# A helical minibinder on a Paenibacillus death domain-containing protein

The starting design is a helical minibinder of 73 residues. It rests helices 2, 3 and 5, along with the loop after helix 2, against a death domain-containing protein from Paenibacillus.

Target sequence, possibly a single domain of the protein: MTNQVKLSQYSAILLEHARRYGVTEEEILAALRTGDLTAFTKAEREHYSYETFLSYAKEHGEELERAIQDGYRITFNTNNGLKNWIAITFNLTPGKDFNAAEGLVDRLVLSEEQAEKLREALASNWHVAEESDTADGYIELTLRLQGMS

Starting design: DVERLVDLLLRVASPAELRDFYADLFGNERLGKAFARVLKSGKREDYVRFFRRDAADYLRSFLRELAAAKARR

A model of the two together, with the target as the first chain:
């Protein structure tokens, strides 16, 4: 298709974390225009620091506005980075709602809309190894780290 | 051994990839807070101290994942 917006897993996880904890699209877009990070204070939980969220994206040419509006692909996922992204993006608990292990994510049950977001966002060092429909119209996925090459 | 792995990390990982390692730690508050300080300082000895404590396995895992990703192209 056209140029797909790419985000580092750093930017992708912080974006989805902000969304989960109530930072609205309007607030994120305003921050991009002004450089003012005040709206992100409600998402700074545990160690999720937004101090460099905007400057990092600028330094590395990441198009956060387009990512918010059009979606994005993650450039590279570590095992824990992917687990964290799935957990926050879909409001799931690792070990309870899905299994995550070295090179594997399975028993991941998503709506069709959520699965579409996952397929679009999943970094190319991973792939969807299996999909199956569930009785309720959900999709169960298995994700695997790409083989050794 | 840790110092050698840190030297490898700092040689092969771009600044962007170091931030991806930071994001890998987001599920661990203690390590994430500690590494945020290491990133801010940028000093080799701070990286070595960080990884020697309880993070050597994270370093090995990340280097394997990074190497695999770079080889894939």
């Amino acid at each position: 298709m056209t140029n797909q917006v790419k985000l580092s897993q750093y930017s992708a996880i912080l974006l989805e974390h902000a969304r989960r904890y109530g930072v609205t699209e309007e607030e994120i877009l305003a921050a991009l225009r002004t450089g003012d990070l005040t709206a992100f204070t409600k998402a700074e939980r545990e160690h999720y620091s937004y101090e460099t969220f905007l400057s990092y994206a600028k330094e590395h040419g990441e198009e956060l506005e387009r990512a918010i509006q059009d979606g994005y692909r993650i450039t590279f996922n570590t095992n824990n980075g992917l687990k964290n992204w799935i957990a926050i993006t879909f409001n799931l608990t690792p070990g309870k709602d899905f299994n995550a292990a070295e090179g594997l994510v399975d028993r991941l049950v998503l709506s069709e809309e959520q699965a579409e977001k996952l397929r679009e966002a999943l970094a190319s060092n991973w792939h969807v190894a299996e999909e199956s429909d569930t009785a309720d119209g959900y999709i169960e996925l298995t994700l695997r780290l790409q083989g050794m090459s | 051994d840790v110092e050698r792995l840190v030297d490898l990390l700092l040689r092969v990982a771009s600044p962007a990839e170091l931030r991806d390692f930071y994001a890998d730690l987001f599920g661990n508050e203690r390590l994430g807070k500690a590494f945020a300080r290491v990133l801010k300082s940028g000093k080799r000895e701070d990286y070595v101290r960080f990884f020697r404590r309880d993070a050597a396995d994270y370093l090995r895992s990340f280097l394997r994942e990074l190497a695999a990703a770079k080889a894939r192209r």

All structures here are models, and each effect on binding comes from computation rather than experiment.

On binder helix 2, Arg19, Tyr22 and Ala23 surround target Tyr10, while Asp20 meets target Gln9 and Asp24 hydrogen-bonds to target Thr78. The binder's loop sets Phe26 among target Tyr10, Ile13, Leu14, His47 and Tyr48. Helix 3 passes target His47 and pairs its Lys40 with target Glu51. Helix 5 covers target Phe76 and Thr78, and its Arg64 forms a salt bridge with target Glu102.

Each variant is made from the current lead, the best design so far, and compared with it. Mutations always refer to binder residues.

## Helices 2 and 3 along the target surface

The first mutation is Ala36 to Arg, in helix 3. Predicted binding is far better than that of the starting design. Alanine has no lasting contact with the target, whereas arginine reaches target Ser49, and binder Asp24 gains a hydrogen bond to the backbone of target Asn80. The longer side chain plausibly spans a gap that a methyl group cannot. This variant becomes the current lead.

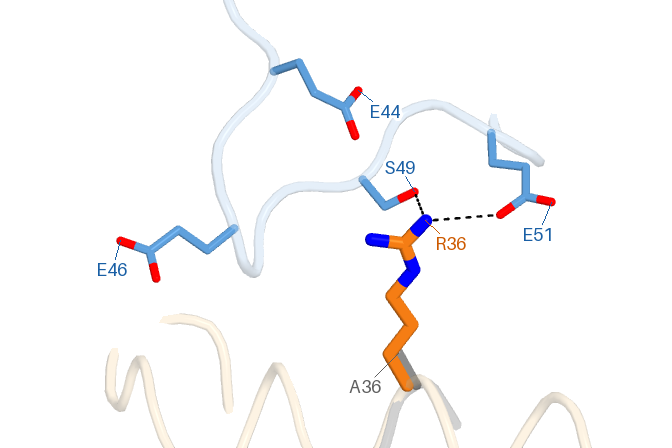
Ala36 to Arg, with the old side chain in gray, the new one in orange, and target Glu44, Glu46, Ser49 and Glu51 in blue. Throughout, dashed lines are the polar contacts of just the one model drawn; the description keeps to bonds found in a majority of the models.

The next variant combines Arg19 to Gln, Asp24 to Pro, Arg36 to Pro and Tyr58 to Phe. It is predicted to be a far weaker binder than the current lead. No reliable bound arrangement emerges, so its contacts are unknown. Proline lacks the backbone NH that helices use for hydrogen bonding and may distort helices 2 and 3. It also removes the Asp24 side chain that bonds to target Thr78 and Asn80, although no single mutation can be blamed.

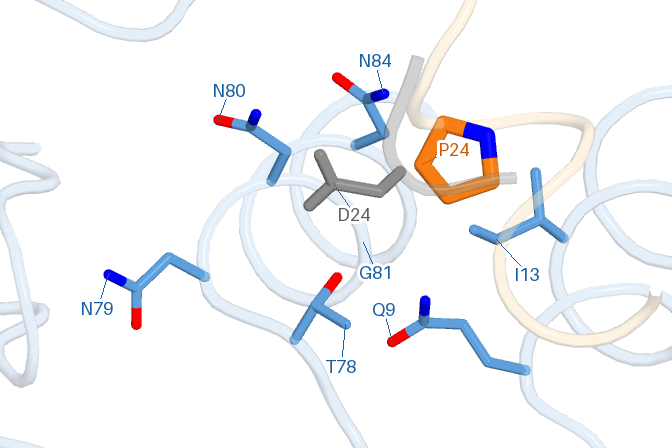
Asp24 to Pro, near target Gln9, Thr78 and Asn80.

Now consider Pro15 to Arg, in helix 2. My read of the prediction is a large loss in affinity. Proline makes no regular contact, while arginine forms a salt bridge with target Glu59; meanwhile, binder Arg19 loses its hydrogen bond to target Tyr10. These contacts hardly explain so large a drop, but they show that a new charge pair does not guarantee a gain.

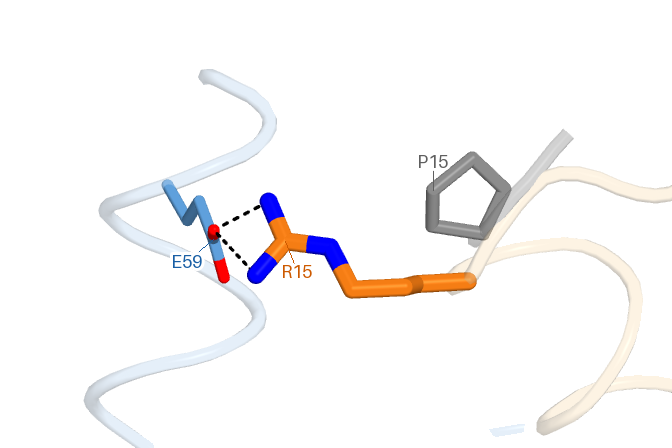
Pro15 to Arg, with target Glu59.

Arg36 to Ser on this target is a large predicted impairment. The short serine gives up the contact with target Ser49. Target His47 also loses its hydrogen bond with the binder's Phe26 backbone and its packing with binder Lys33, and binder Arg19 no longer bonds to target Tyr10. Reach at position 36 seems to help seat the surrounding interface.

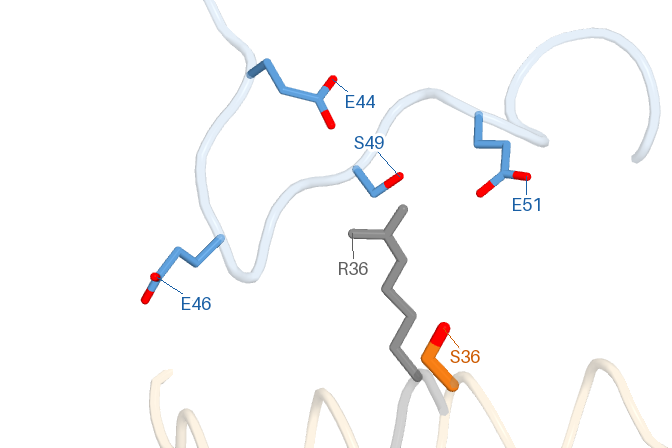
Arg36 to Ser, beside target Glu46, Ser49 and Glu51.

Following Tyr22 to Ile, in helix 2, computed binding is sharply reduced. Isoleucine still lies against target Tyr10 but has no hydroxyl to bond to the backbone of target His47. Binder Ala16 and Asp20 find new contacts, while Arg19 loses its hydrogen bonds to target Tyr10 and Thr52, and binder Ala23 leaves target Tyr10. This suggests that helix 2 shifts to a less favorable position.

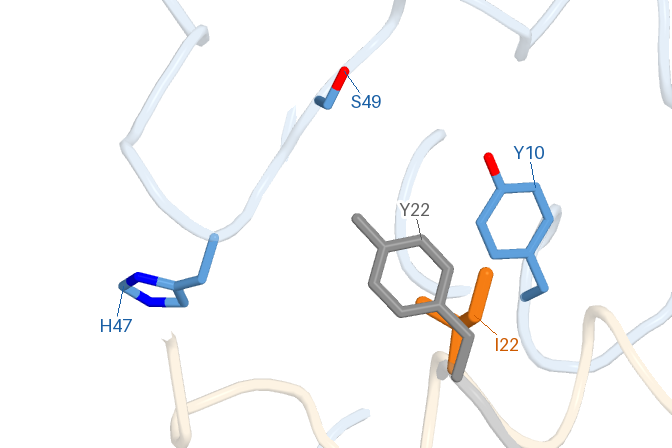
Tyr22 to Ile, with target Tyr10, His47 and Ser49.

## The binder's loop and the polar contacts of helices 3 and 5

In the loop, the mutation is Asn28 to Lys. Modelled binding is far worse than that of the current lead. Asparagine has no persistent target contact, and the lysine variant cannot be placed reliably, so contacts offer no explanation. Asparagine often supports tight turns, making a change in loop shape one possibility.

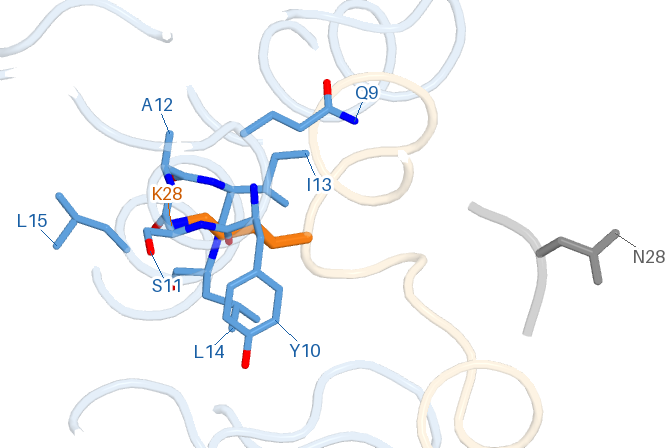
Asn28 to Lys, overlaid on the earlier design's pose near target Tyr10, Ile13 and Leu14.

The Glu65 to Lys variant is expected to be a much weaker binder than the current lead. In helix 5, glutamate rests on target Thr78 and hydrogen-bonds to the backbone of target Asn79. With lysine, the binding mode becomes uncertain. A likely reason is that lysine's side chain can donate hydrogen bonds but cannot accept them as glutamate does.

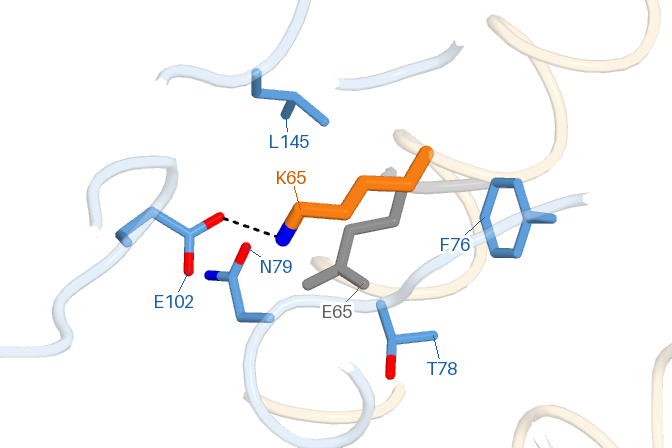
Glu65 to Lys, near target Phe76, Thr78, Asn79 and Glu102.

Take Arg19 to Lys, Phe26 to Met, Arg36 to Val and Glu65 to Arg together. I read this prediction as a large loss in affinity. The variant has no dependable placement. It replaces the loop's aromatic ring, shortens the side chain that reaches target Ser49 and again reverses the charge beside target Asn79. Any of these, or the change beside target Tyr10, could contribute.

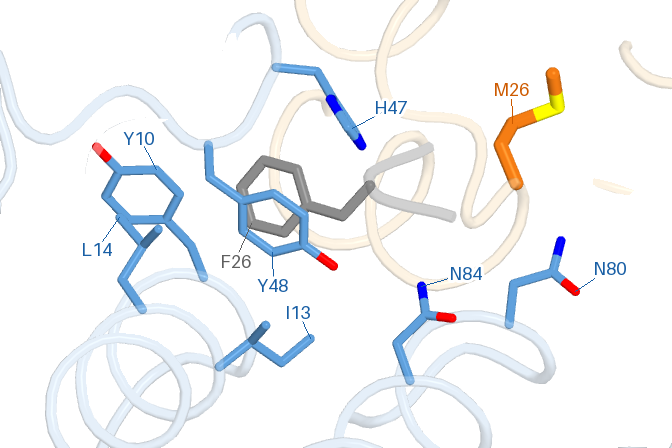
Phe26 to Met, superimposed on the earlier design's pose among target Tyr10, Ile13, Leu14 and Tyr48.

For Glu29 to Asp, in helix 3, the computed verdict is an impairment. Both acids lie against target His47 and close to the like charge of target Glu46. The shorter aspartate even adds a hydrogen bond to that histidine, so the contacts do not account for the decline.

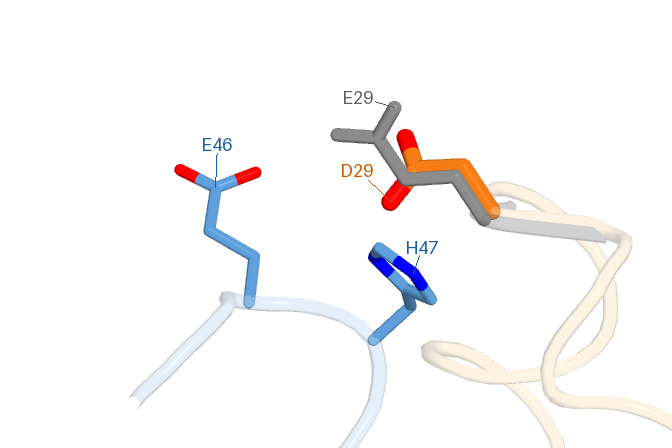
Glu29 to Asp, with target Glu46 and His47.

After Glu29 to Ser, predicted binding is greatly reduced. Serine removes the negative charge near target Glu46, yet the model finds no convincing complex. Taken with the aspartate result, this suggests that having enough side chain to cover target His47 matters more than relieving repulsion.

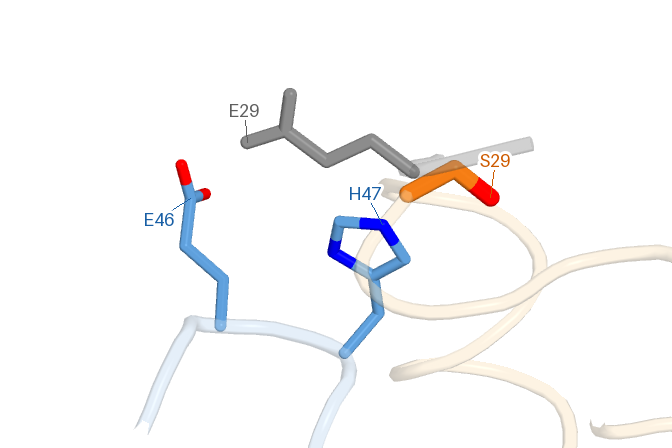
Glu29 to Ser, laid onto the earlier design's pose beside target Glu46 and His47.

## Around target Tyr10

Back in helix 2, the mutation is Ala23 to Glu. Expected binding is far worse than that of the current lead. Alanine fits against target Gln9 and Tyr10, whereas the glutamate variant has no well-defined position on the target. A larger, charged group is probably hard to accommodate in this close, partly nonpolar spot.

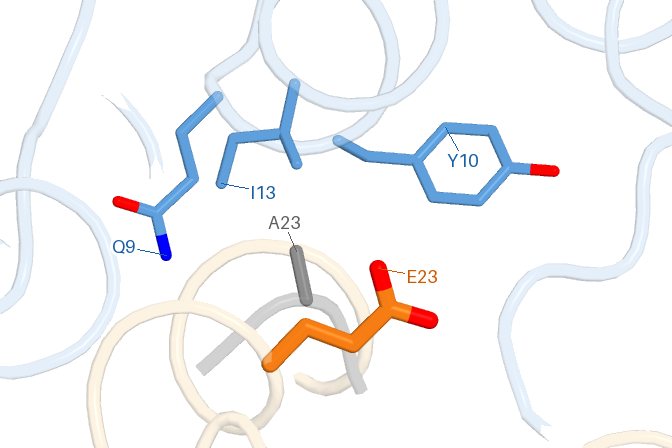
Ala23 to Glu, overlaid on the earlier design's pose with target Gln9, Tyr10 and Ile13.

The Arg19 to Tyr variant is predicted to be a stronger binder than the current lead. Tyrosine keeps the packing against target Tyr10 and Tyr56 but forgoes arginine's hydrogen bonds to target Tyr10 and Thr52. Binder Asp20 now touches target Phe76, and binder Arg72 bonds to the backbone of target Ser124. A rigid ring may suit these aromatic neighbors better than a flexible, charged chain. Tyr19 joins Arg36 in the current lead.

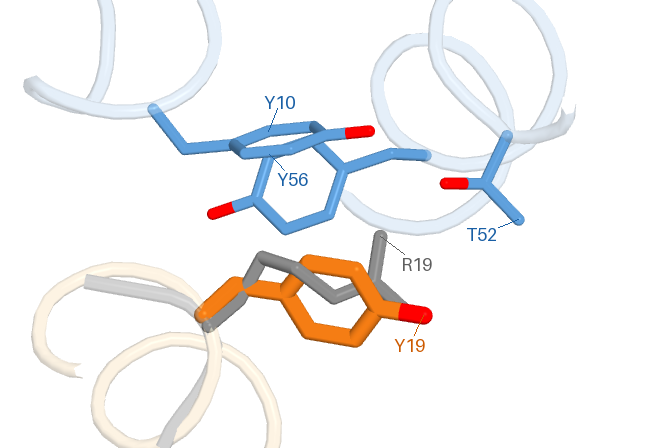
Arg19 to Tyr, with target Tyr10, Thr52 and Tyr56.

## Across the face of helices 2, 3 and 5

The next variant carries Pro15 to Arg, Gly32 to Thr, Phe51 to Gly and Glu65 to Gln. My reading of the model is a gain in affinity. Arg15 pairs with target Glu59, and Thr32 settles against target His47, which glycine only grazes. Gln65 preserves glutamate's contacts with target Thr78 and Asn79, so these need no charge. Position 51, in helix 4, stays out of the interface.

Elsewhere, the backbone hydrogen bond of binder Phe26 moves from target His47 to Asn84, binder Arg36 bonds to the target's His47 backbone, and binder Asp24 loses a hydrogen bond to target Asn80. Pro15 to Arg alone is strongly unfavorable in the earlier lead, so either its effect depends on context or its companions outweigh it. All four mutations carry forward, with no individual credit.

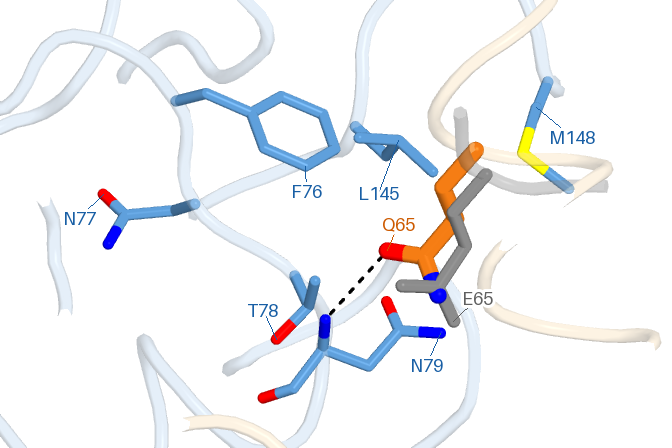
Glu65 to Gln, near target Phe76, Thr78 and Asn79.

Together, Lys33 to Asn, Lys40 to Leu, Phe62 to Met and Gln65 to Asn amount to a predicted impairment. Asn33 only brushes target His47, and Leu40 cannot keep the salt bridge to target Glu51. Met62 and Asn65 lose hold of the target stretch from Phe76 to Asn79, and binder Arg64 parts from target Glu102. New contacts, including binder Phe21 against target Thr78, apparently do not compensate.

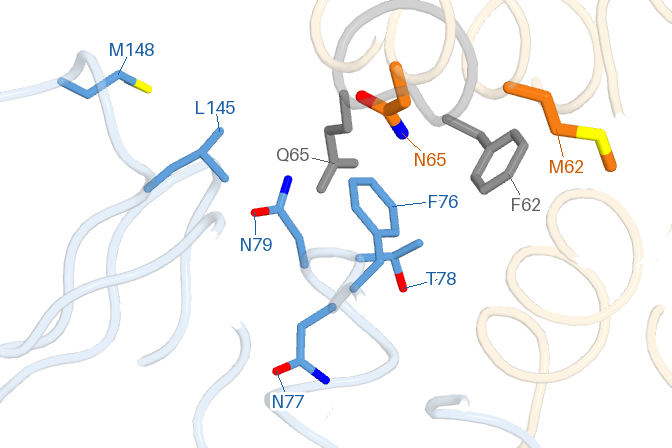
Gln65 to Asn and Phe62 to Met, with target Phe76, Thr78 and Asn79.

Following Asp20 to Glu, Ala23 to Arg, Phe26 to Leu and Phe62 to Trp, modelled binding is severely reduced. The complex is too uncertain for its contacts to be read. Arginine may crowd target Gln9 and Tyr10 where alanine fits, and leucine may fill the phenylalanine's pocket poorly, but neither change is isolated here.

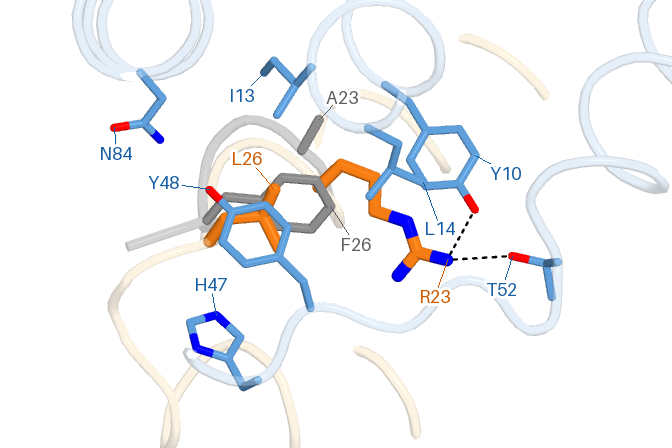
Phe26 to Leu and Ala23 to Arg, among target Tyr10, Ile13, Leu14 and Tyr48.

Another variant joins Tyr19 to Ile, Ala23 to Met, Lys40 to Arg and Arg64 to Glu. Its computed binding is far worse than that of the current lead. Ile19 retains tyrosine's packing partners. Met23 extends to target Ile13, while binder Phe26 loses target Tyr10, Ile13 and Leu14, as though methionine displaces the ring. Charge may also matter: Arg40 does not maintain the bridge to target Glu51, and Glu64 faces target Glu102 with a like charge.

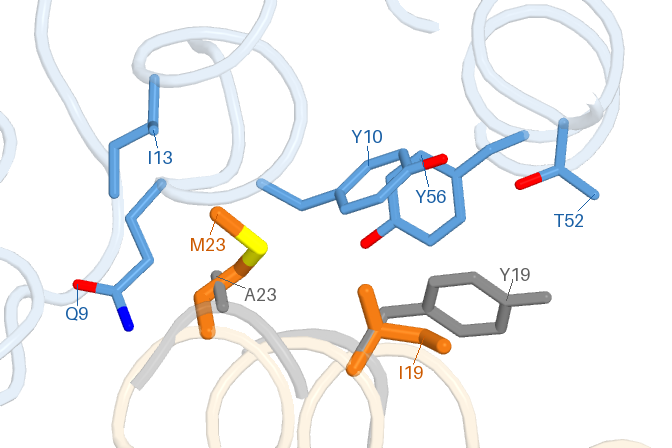
Ala23 to Met and Tyr19 to Ile, with target Gln9, Tyr10, Ile13 and Tyr56.

The variant with Arg15 to Ala, Tyr19 to Met, Phe26 to Leu and Arg36 to Lys is predicted to be a weaker binder than the current lead. Ala15 gives up the bridge to target Glu59. Leu26 still touches target Tyr48 but misses Tyr10, Ile13 and Leu14. Met19 keeps its aromatic neighbors, and Lys36 bonds to target Ser49 and pairs with Glu51. The losses at binder positions 15 and 26 therefore look the likelier causes, though the effects cannot be separated.

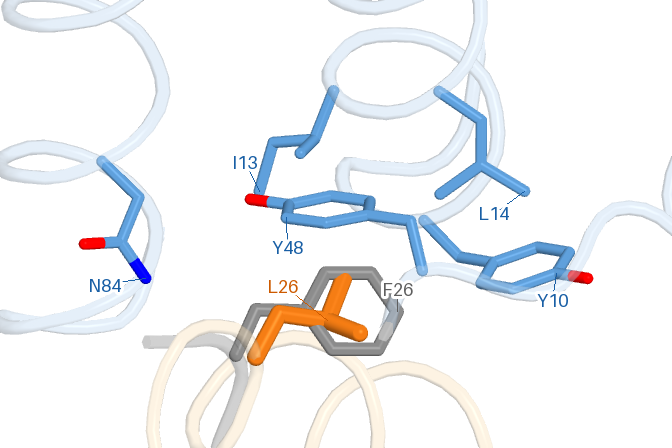
Phe26 to Leu, with target Tyr10, Ile13, Leu14, Tyr48 and Asn84.

## Beside target His47 and Phe76

Next comes Glu29 to His. I read the prediction as no real difference in affinity. Histidine lies against target His47 as glutamate does, although binder Thr32 loses its contact there. Position 29 thus appears to need packing more than negative charge. The current lead keeps Glu29.

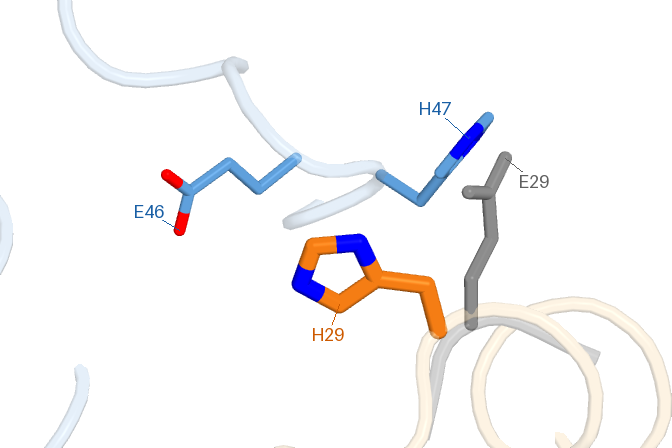
Glu29 to His, beside target Glu46 and His47.

Phe62 to His, in helix 5, is an expected impairment on this target. Phenylalanine covers target Phe76 and Thr78, whereas histidine merely skims Thr78. Binder Asp20 also leaves target Phe76. The smaller, more polar ring probably covers this patch less well, and new hydrogen bonds from binder Asp24 to target Asn80 do not seem to make up for it.

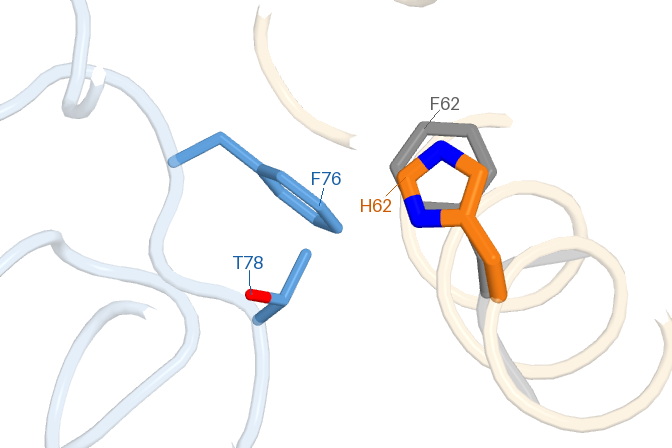
Phe62 to His, with target Phe76 and Thr78.

## The interface as a whole

The best design overall carries Pro15 to Arg, Arg19 to Tyr, Gly32 to Thr, Ala36 to Arg, Phe51 to Gly and Glu65 to Gln. It is predicted to bind far better than the starting design, and its interface is modelled with confidence.

Final design: DVERLVDLLLRVASRAELYDFYADLFGNERLTKAFRRVLKSGKREDYVRFGRRDAADYLRSFLRQLAAAKARR

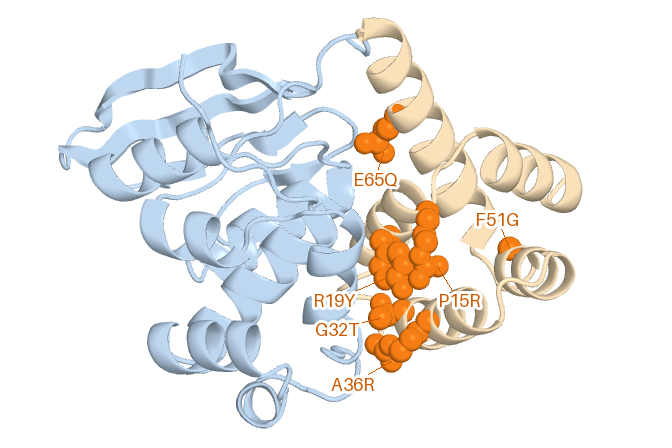
The final complex, with the target in pale blue, the binder in pale orange and the side chains that differ from the start as orange spheres.

The predictions favor aromatic side chains on the target's nonpolar patches. Binder Tyr19 and Tyr22 meet target Tyr10, and binder Phe62 covers target Phe76 and Thr78. Binder Phe26 occupies the pocket formed by target Tyr10, Ile13, Leu14 and Tyr48, with a small Ala23 leaving it room, although Phe26 is only ever changed alongside other residues.

Around these, the models favor polar side chains with sufficient reach: arginine at binder position 36 for target Ser49, glutamate or histidine at 29 for target His47, and glutamine or glutamate at 65 for the backbone of target Asn79. Binder Arg15, Lys40 and Arg64 complement target Glu59, Glu51 and Glu102, though none of these bridges is shown to help on its own.

The predictions argue against bulk at binder position 23, short side chains at 29 and 36, lysine at 28, positive charge at 65, isoleucine at 22, histidine at 62 and, less directly, new prolines in the contacting helices. On this target, an added hydrogen bond or salt bridge is worth pursuing only if the surrounding packing survives.